Tuning a minibinder against a Thermus transposase family protein

The target is a transposase family protein from Thermus: MGKRGFPRREPSPKEVLTHCLRLAQEVAPPTPTGRRGRPWRYSHALYLALLLFRAFYKLTYRKTEAVVQDLMEDPFPSHQSLARYALKHLDPKLLEALLERLSRELEAHLGRVKSYV

The starting minibinder is: HLSRREREEIERVYGFRLDIARAYLIMLLEGGGNLDNVDFSRLAELFEDKLEEIEEAGLTSEAARRLRRNARRLIRKFREAAEAQRALAAAQ

A model of the two together, with the target as the first chain:
């Protein structure tokens, strides 16, 4: 038994995708549903989660689609749509928001540890 | 309207951000969502290596400057967290 926490196993692709979805939903803006505009078919959170999944496994866009289609029951964007989102619609501030979330969690963690020392 | 040079720089900064996000996700998933399990020294080293790559790329855009600043800030926090982990372990 590892003293640095519980024993770790390699996460399954389904577990990785689930975590990517959770993280993405915490920082992505809601799907545009403006009263005058047509809603997007897929949310910012879904696109961001798939980009995180792609980055985690170092996949091409085509392989990302192929792997994810075996993991998701719900409709999801094609590899072309994902690539277009990455090029034209991904706000770099979303990746920065993930890093800010990490920073806040680190600050809380450091506060707890310093209170024990 | 964007030059080829400008598009290439934007894509390279984007790629570095994804590489940093990947390193972060690897550490969180390996820790099982528990920050006590995270190897913050290793995270700091991964980010230092990426910062060095970004600096060697010679990118001059505002986005690249923000990326370097954010990376340096995170490296400092990871080093502080690693020191705190050592202090706690020594007290136990």
């Amino acid at each position: 038994m590892g003293k640095r926490g519980f024993p770790r196993r390699e996460p399954s692709p389904k577990e990785v995708l689930t975590h990517c979805l959770r993280l993405a939903q915490e920082v992505a803006p809601p799907t545009p549903t403006g009263r005058r505009g047509r809603p997007w078919r897929y949310s910012h959170a879904l696109y961001l989660a798939l980009l995180l999944f792609r980055a985690f496994y170092k996949l091409t866009y085509r392989k990302t689609e192929a792997v994810v289609q075996d993991l998701m029951e719900d409709p999801f964007p094609s590899h072309q749509s994902l690539a277009r989102y990455a090029l034209k619609h991904l706000d770099p501030k979303l990746l920065e928001a993930l890093l800010e979330r990490l920073s806040r969690e680190l600050e809380a963690h450091l506060g707890r540890v310093k209170s024990y020392v | 309207h964007l030059s080829r040079r400008e598009r290439e720089e934007i894509e390279r900064v984007y790629g570095f951000r994804l590489d940093i996000a990947r390193a972060y996700l690897i550490m969180l998933l390996e820790g099982g969502g528990n920050l006590d399990n995270v190897d913050f020294s290793r995270l700091a080293e991964l980010f230092e290596d990426k910062l060095e790559e970004i600096e060697e790329a010679g990118l001059t855009s505002e986005a690249a400057r923000r990326l370097r600043r954010n990376a340096r800030r995170l490296i400092r926090k990871f080093r502080e967290a690693a020191e705190a982990q050592r202090a706690l372990a020594a007290a136990q």

Every structure and outcome here is a computed prediction, with no lab measurement behind it.

1. What's the binding verdict on the binder mutation R22E? Result: Unfavorable, with weaker predicted binding. In the binder's first helix, R22 rests against target F56 and hydrogen-bonds to its backbone, despite the like charge of target K58 nearby. Glutamate cannot donate that bond, which may outweigh its friendlier charge, though the mutant cannot be placed reliably on the target. The start remains the working design.

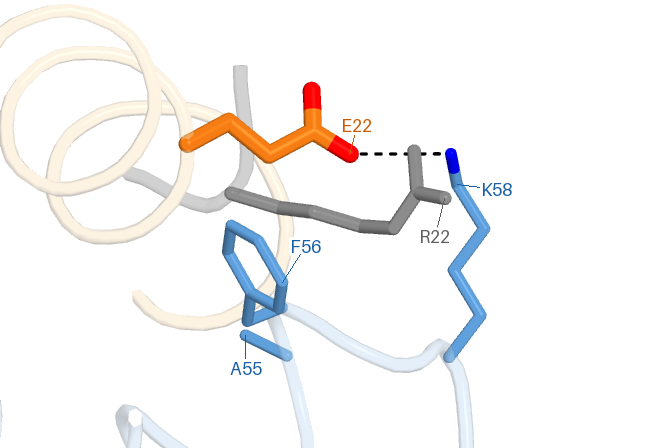
R22E near target A55, F56 and K58, with the old side chain gray, the new one orange and target residues blue. Dashes in these pictures mark polar contacts in a single prediction; the discussion ignores those that don't recur across predictions.

2. Is the Y14K mutant an improvement over the working design? Result: Yes, a large predicted improvement. Y14, in the first helix, lies against target A86 and L90. Lysine keeps L90, adds target L95 and hydrogen-bonds to the backbone of target A86 and L87. Its flexible stem probably suits the leucines while its amine reaches backbone oxygens. Y14K is carried forward.

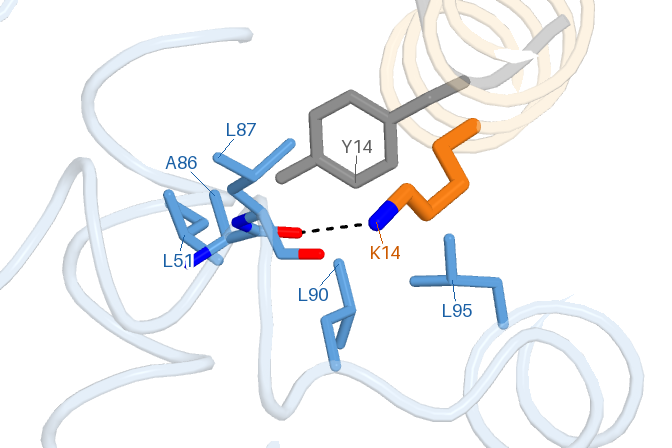
Y14K among target L51, A86, L87, L90 and L95.

3. Suppose L35T were present. Would this be a poorer binder? Result: Yes, it is predicted to be much poorer. L35, in a binder loop, leans on target H109, whereas threonine hydrogen-bonds to target R112. The polar bond seems a poor substitute for leucine's packing, and L35 stays.

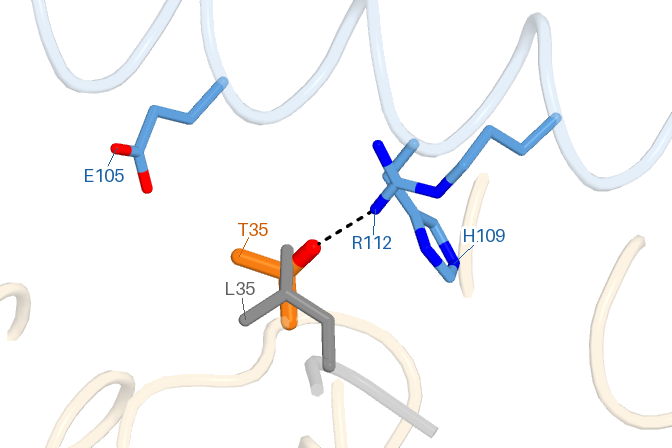
L35T beside target E105, H109 and R112.

4. Where does the E11R mutant stand relative to the working design? Result: Behind it in predicted binding. E11, in the first helix, sits against target L87, which arginine only grazes. Binder L74 and F78 also lose contact with target S103 and L102, respectively, so the cost may be spread across the interface. E11 stays.

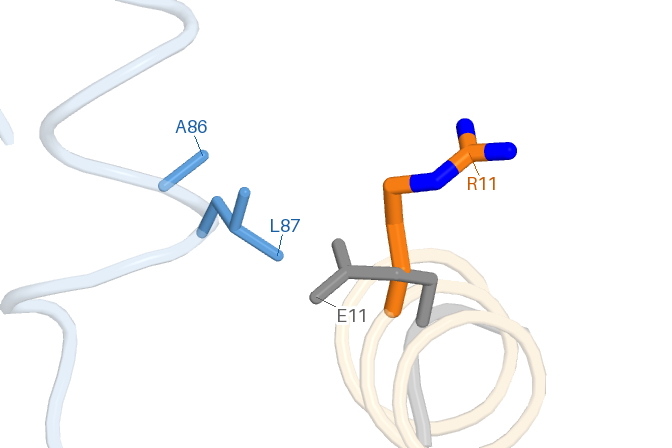
E11R near target A86 and L87.

5. Should L29V be considered a gain-of-binding mutation? Result: No, predicted binding is about the same. L29, in the first helix, meets target P11, V16, H19 and F56. The shorter valine keeps P11 and trades the others for target P7 and a backbone hydrogen bond to target R9. Binder I26 also gains target F6 and P7, so gains and losses may cancel. L29 stays.

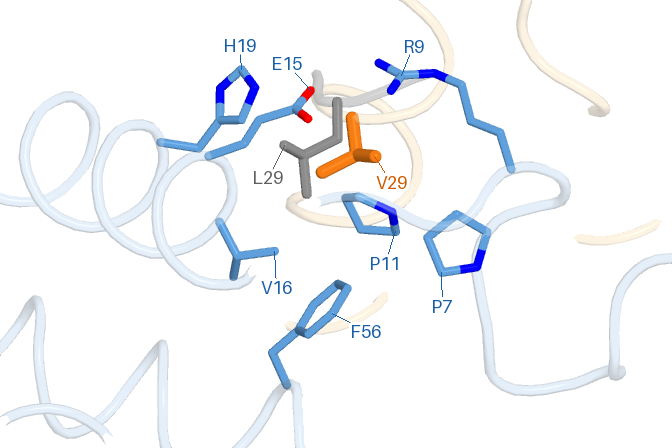
L29V with target P7, R9, P11, V16, H19 and F56.

6. With Y24V, would the binder hold the target more firmly? Result: No, it is expected to hold far less firmly. From the first helix, Y24 spans target L23, R101, L102 and E105 and hydrogen-bonds to E105. Valine retains only L102, suggesting that the broad ring and its hydroxyl are hard to replace. Y24 stays.

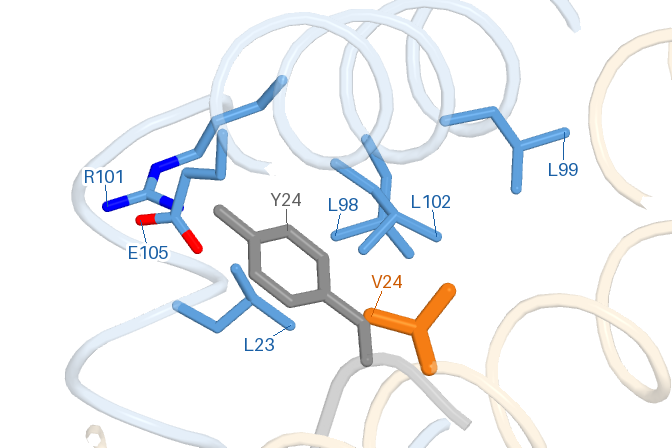
Y24V among target L23, R101, L102 and E105.

7. What's the binding verdict on I20P? Result: Unfavorable, with much weaker predicted binding. Binder I20 presses against target L99, but the mutant yields no trustworthy arrangement of the complex. Proline lacks the backbone hydrogen that a helix relies on and may distort the first helix. I20 stays.

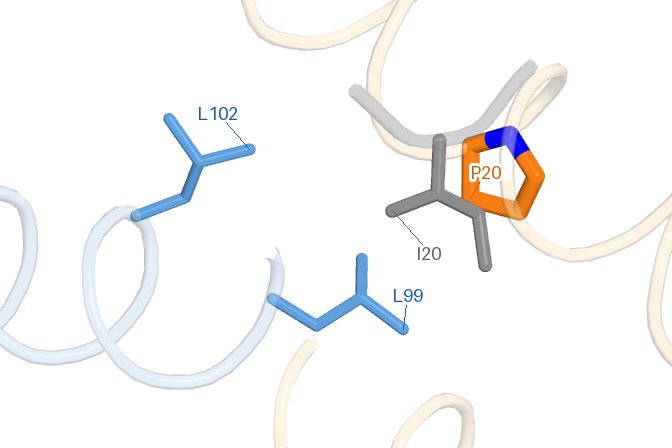
I20P near target L99 and L102.

8. Is the E30W mutant an improvement over the working design? Result: No, it is predicted to be a large step backward. E30, late in the first helix, only brushes target R8, while tryptophan lies against target E10 and P11. Despite some gains elsewhere, binder E11, L18 and Y24 lose contacts with target leucines. Accommodating the ring may shift the helix, and E30 stays.

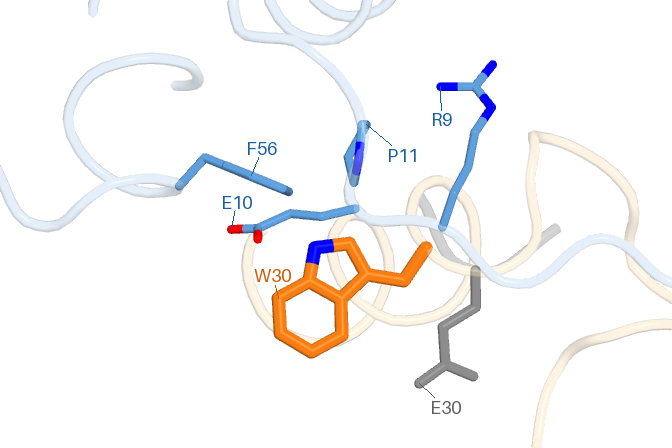
E30W near target R9, E10, P11 and F56, with the old binder laid onto the new pose.

9. Suppose R17P were present. Would this be a poorer binder? Result: Yes, a poorer one in the prediction. Binder R17 touches target L95 and forms a salt bridge with target E96. Proline contacts target L95 and L99 but forms no bridge. Either the lost charge or strain within the first helix could be responsible, and this mutant cannot separate them. It is set aside.

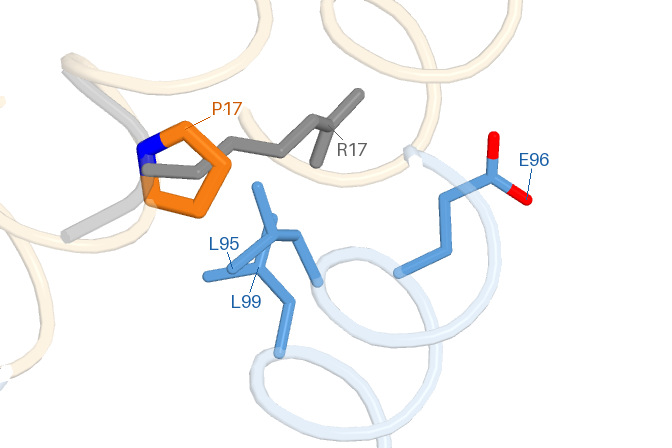
R17P beside target L95, E96 and L99.

10. Where does the D36V mutant stand relative to the working design? Result: Far behind it in predicted binding. D36, in a binder loop, skims target H109 and V113, and valine skims only H109. These faint contacts do not explain the drop. Aspartate may help shape the loop, and it stays.

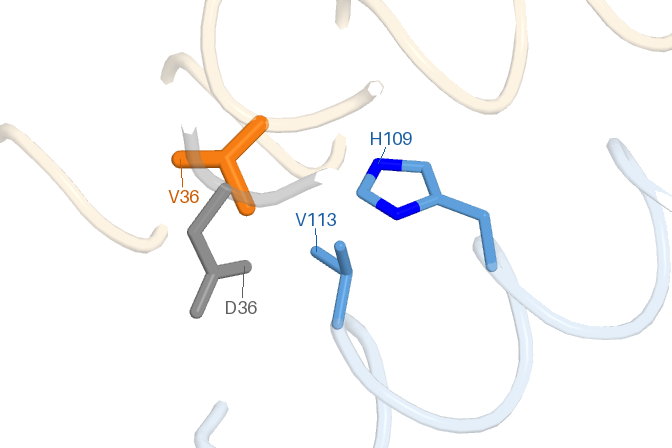
D36V near target H109 and V113.

11. Should K77L be considered a gain-of-binding mutation? Result: Yes, it is predicted to gain binding. In the third helix, K77 contacts target L106 and forms a salt bridge with target E107. Leucine gives up the bridge but still touches both residues and adds target S103. Binder M27 also gains L106, so this patch appears to reward nonpolar packing. K77L joins Y14K in the working design.

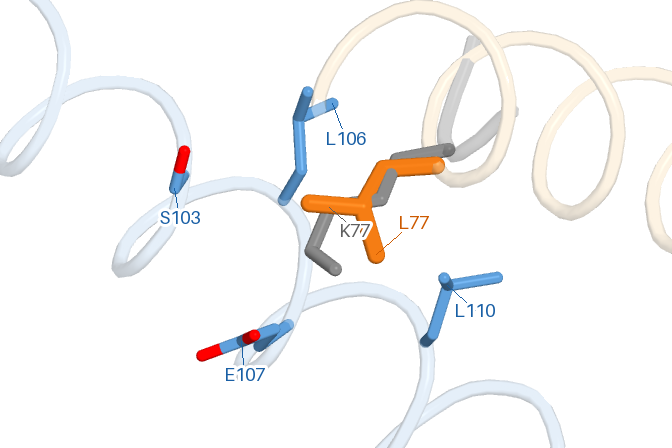
K77L against target S103, L106, E107 and L110.

12. With K14A, would the binder hold the target more firmly? Result: No, its predicted hold is far weaker. Binder K14 hydrogen-bonds to the backbone of target A86 and lies along target L90 and L95. Alanine scarcely reaches L95. This suggests that Y14K helps through what lysine supplies, beyond the removal of a bulky ring. K14 stays.

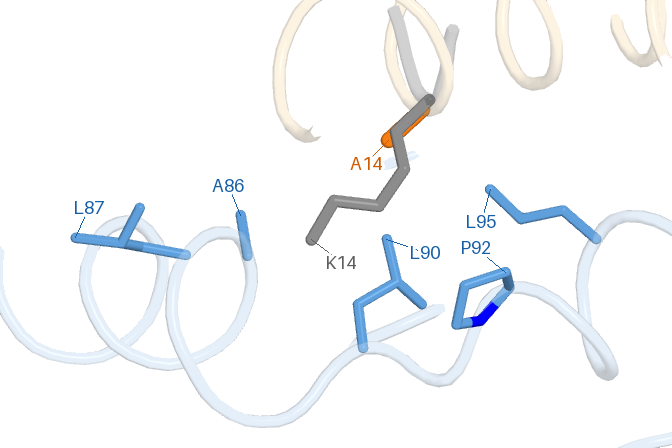
K14A among target A86, L87, L90, P92 and L95.

13. What's the binding verdict on A63E? Result: Indifferent, with no real change predicted. Neither alanine nor glutamate makes a lasting target contact from this spot in the third helix, which probably explains why the added charge matters so little. A63 stays.

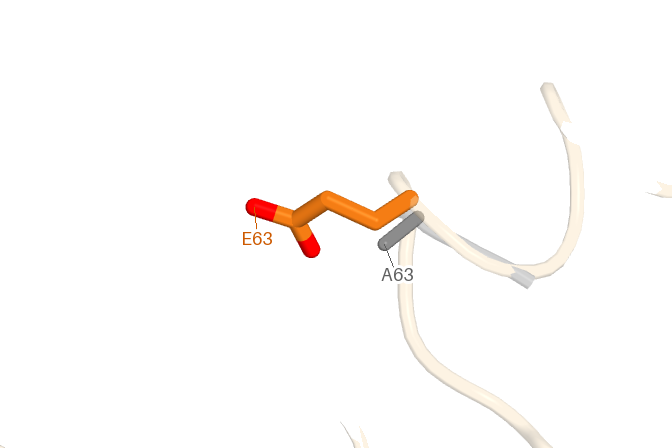
A63E, with no target residue close enough to be drawn.

14. Is the I20V mutant an improvement over the working design? Result: No, predicted binding takes a large step backward. Binder I20 contacts target L99, and although valine is just one carbon smaller, the mutant has no dependable placement. Together with I20P, this hints that the site needs both isoleucine's reach and a sound helix. I20 stays.

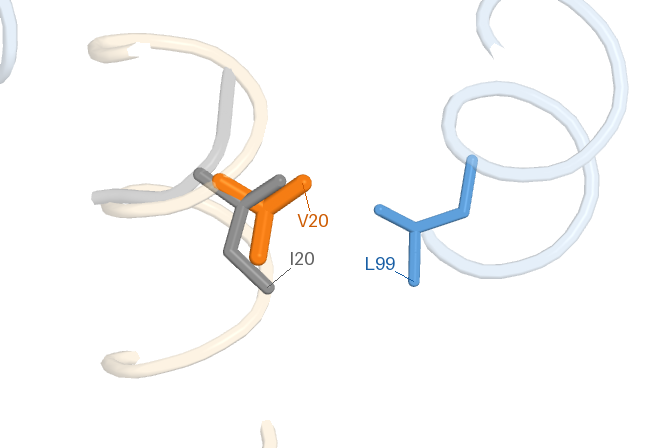
I20V beside target L99.

15. Suppose L18W were present. Would this be a poorer binder? Result: Yes, a far poorer one as modelled. L18, in the first helix, touches target L51 and L95, and tryptophan adds target L52, A55 and L90. However, binder K14 loses its bond to target A86 and its contact with L95. The large ring may crowd out a more valuable neighbor, and L18 stays.

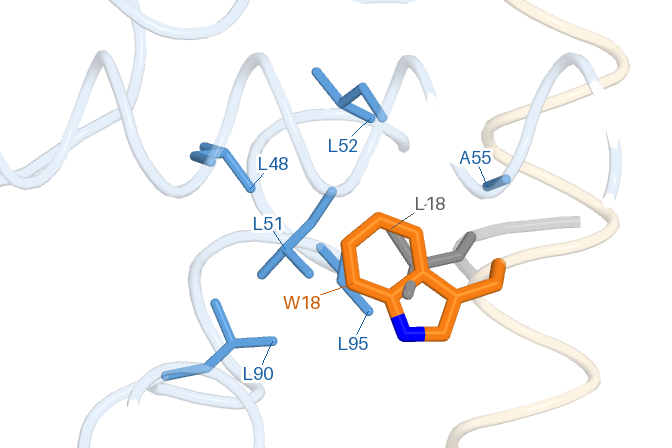
L18W among target L51, L52, A55, L90 and L95.

16. Where does the L25A mutant stand relative to the working design? Result: Far behind it in computed binding. L25, in the first helix, nestles among target H19, C20, L23, L52 and F56. The mutant's position on the target is uncertain, but alanine's lone methyl group would presumably leave this largely nonpolar pocket unfilled. L25 stays.

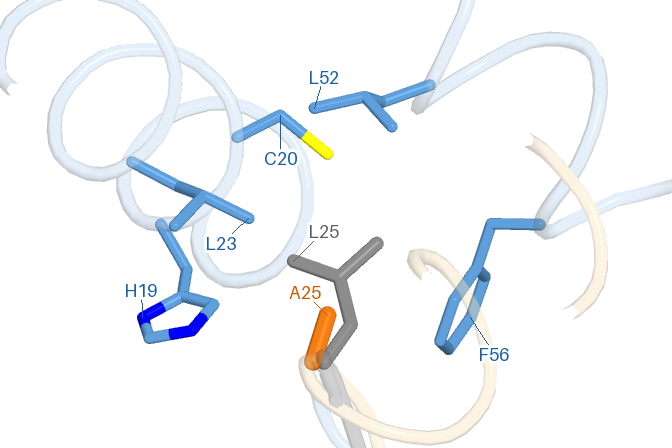
L25A among target H19, C20, L23, L52 and F56.

17. Should R17S be considered a gain-of-binding mutation? Result: Yes, a gain is predicted. Binder R17 contacts target L95, E96 and L99, with a salt bridge to E96, while serine keeps only L95. Meanwhile, binder I10 reaches target P92, and binder K14 and R22 gain hydrogen bonds to the backbone of target L90 and A55, respectively. A small residue may let the helix settle differently. The bridge seems dispensable, so the setback with R17P more likely reflects proline itself. R17S is carried forward.

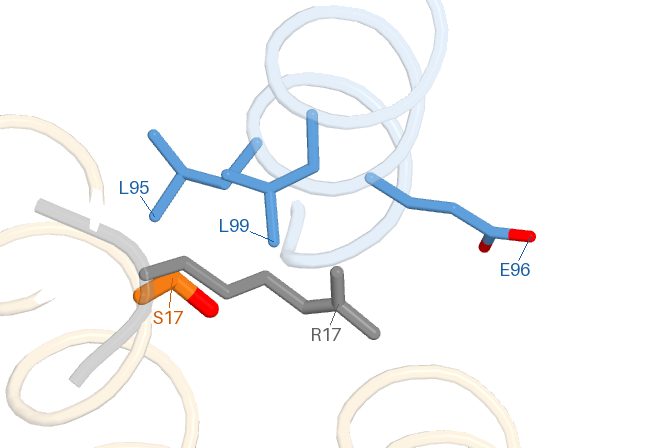
R17S beside target L95, E96 and L99.

18. With L25F, would the binder hold the target more firmly? Result: No, it is expected to hold less firmly. Binder L25 now rests on target L52 and F56. Phenylalanine keeps F56 but exchanges L52 for target H19 and C20, and binder Y24 loses its hydrogen bond to target E105. With alanine also disfavored, the pocket seems suited to leucine's size and shape. L25 stays.

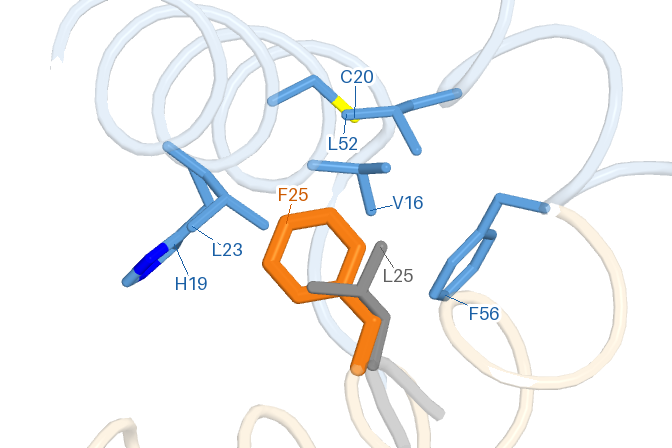
L25F among target H19, C20, L52 and F56.

The best design overall carries Y14K, R17S and K77L and is predicted to bind far better than the start, with a confidently modelled interface: HLSRREREEIERVKGFSLDIARAYLIMLLEGGGNLDNVDFSRLAELFEDKLEEIEEAGLTSEAARRLRRNARRLIRLFREAAEAQRALAAAQ

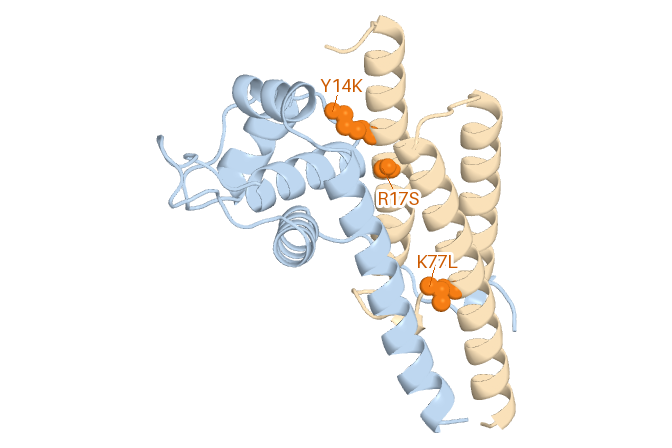
The whole final complex, with the target pale blue, the binder pale orange and side chains that differ from the start as orange spheres.

What does this target want from a binder? The predictions favor an interface carried mainly by the binder's first helix. They prefer lysine at 14 and arginine at 22 to reach the target's backbone, isoleucine at 20 against target L99, tyrosine at 24 across target L102 and E105, and leucine at 25 beside target L52 and F56. A small serine suits binder position 17, while leucines at 35 and 77 extend the packing along the target helix bearing L106 and H109.

The predictions disfavor proline within the first helix, smaller side chains at binder positions 20, 24, 25 and 35, alanine at 14, charge reversal at 11 or 22, and valine at 36. They also warn against tryptophan at 18 or 30 and phenylalanine at 25. Overall, they favor side chains that fit their site and preserve their neighbors' contacts, even at the price of a salt bridge.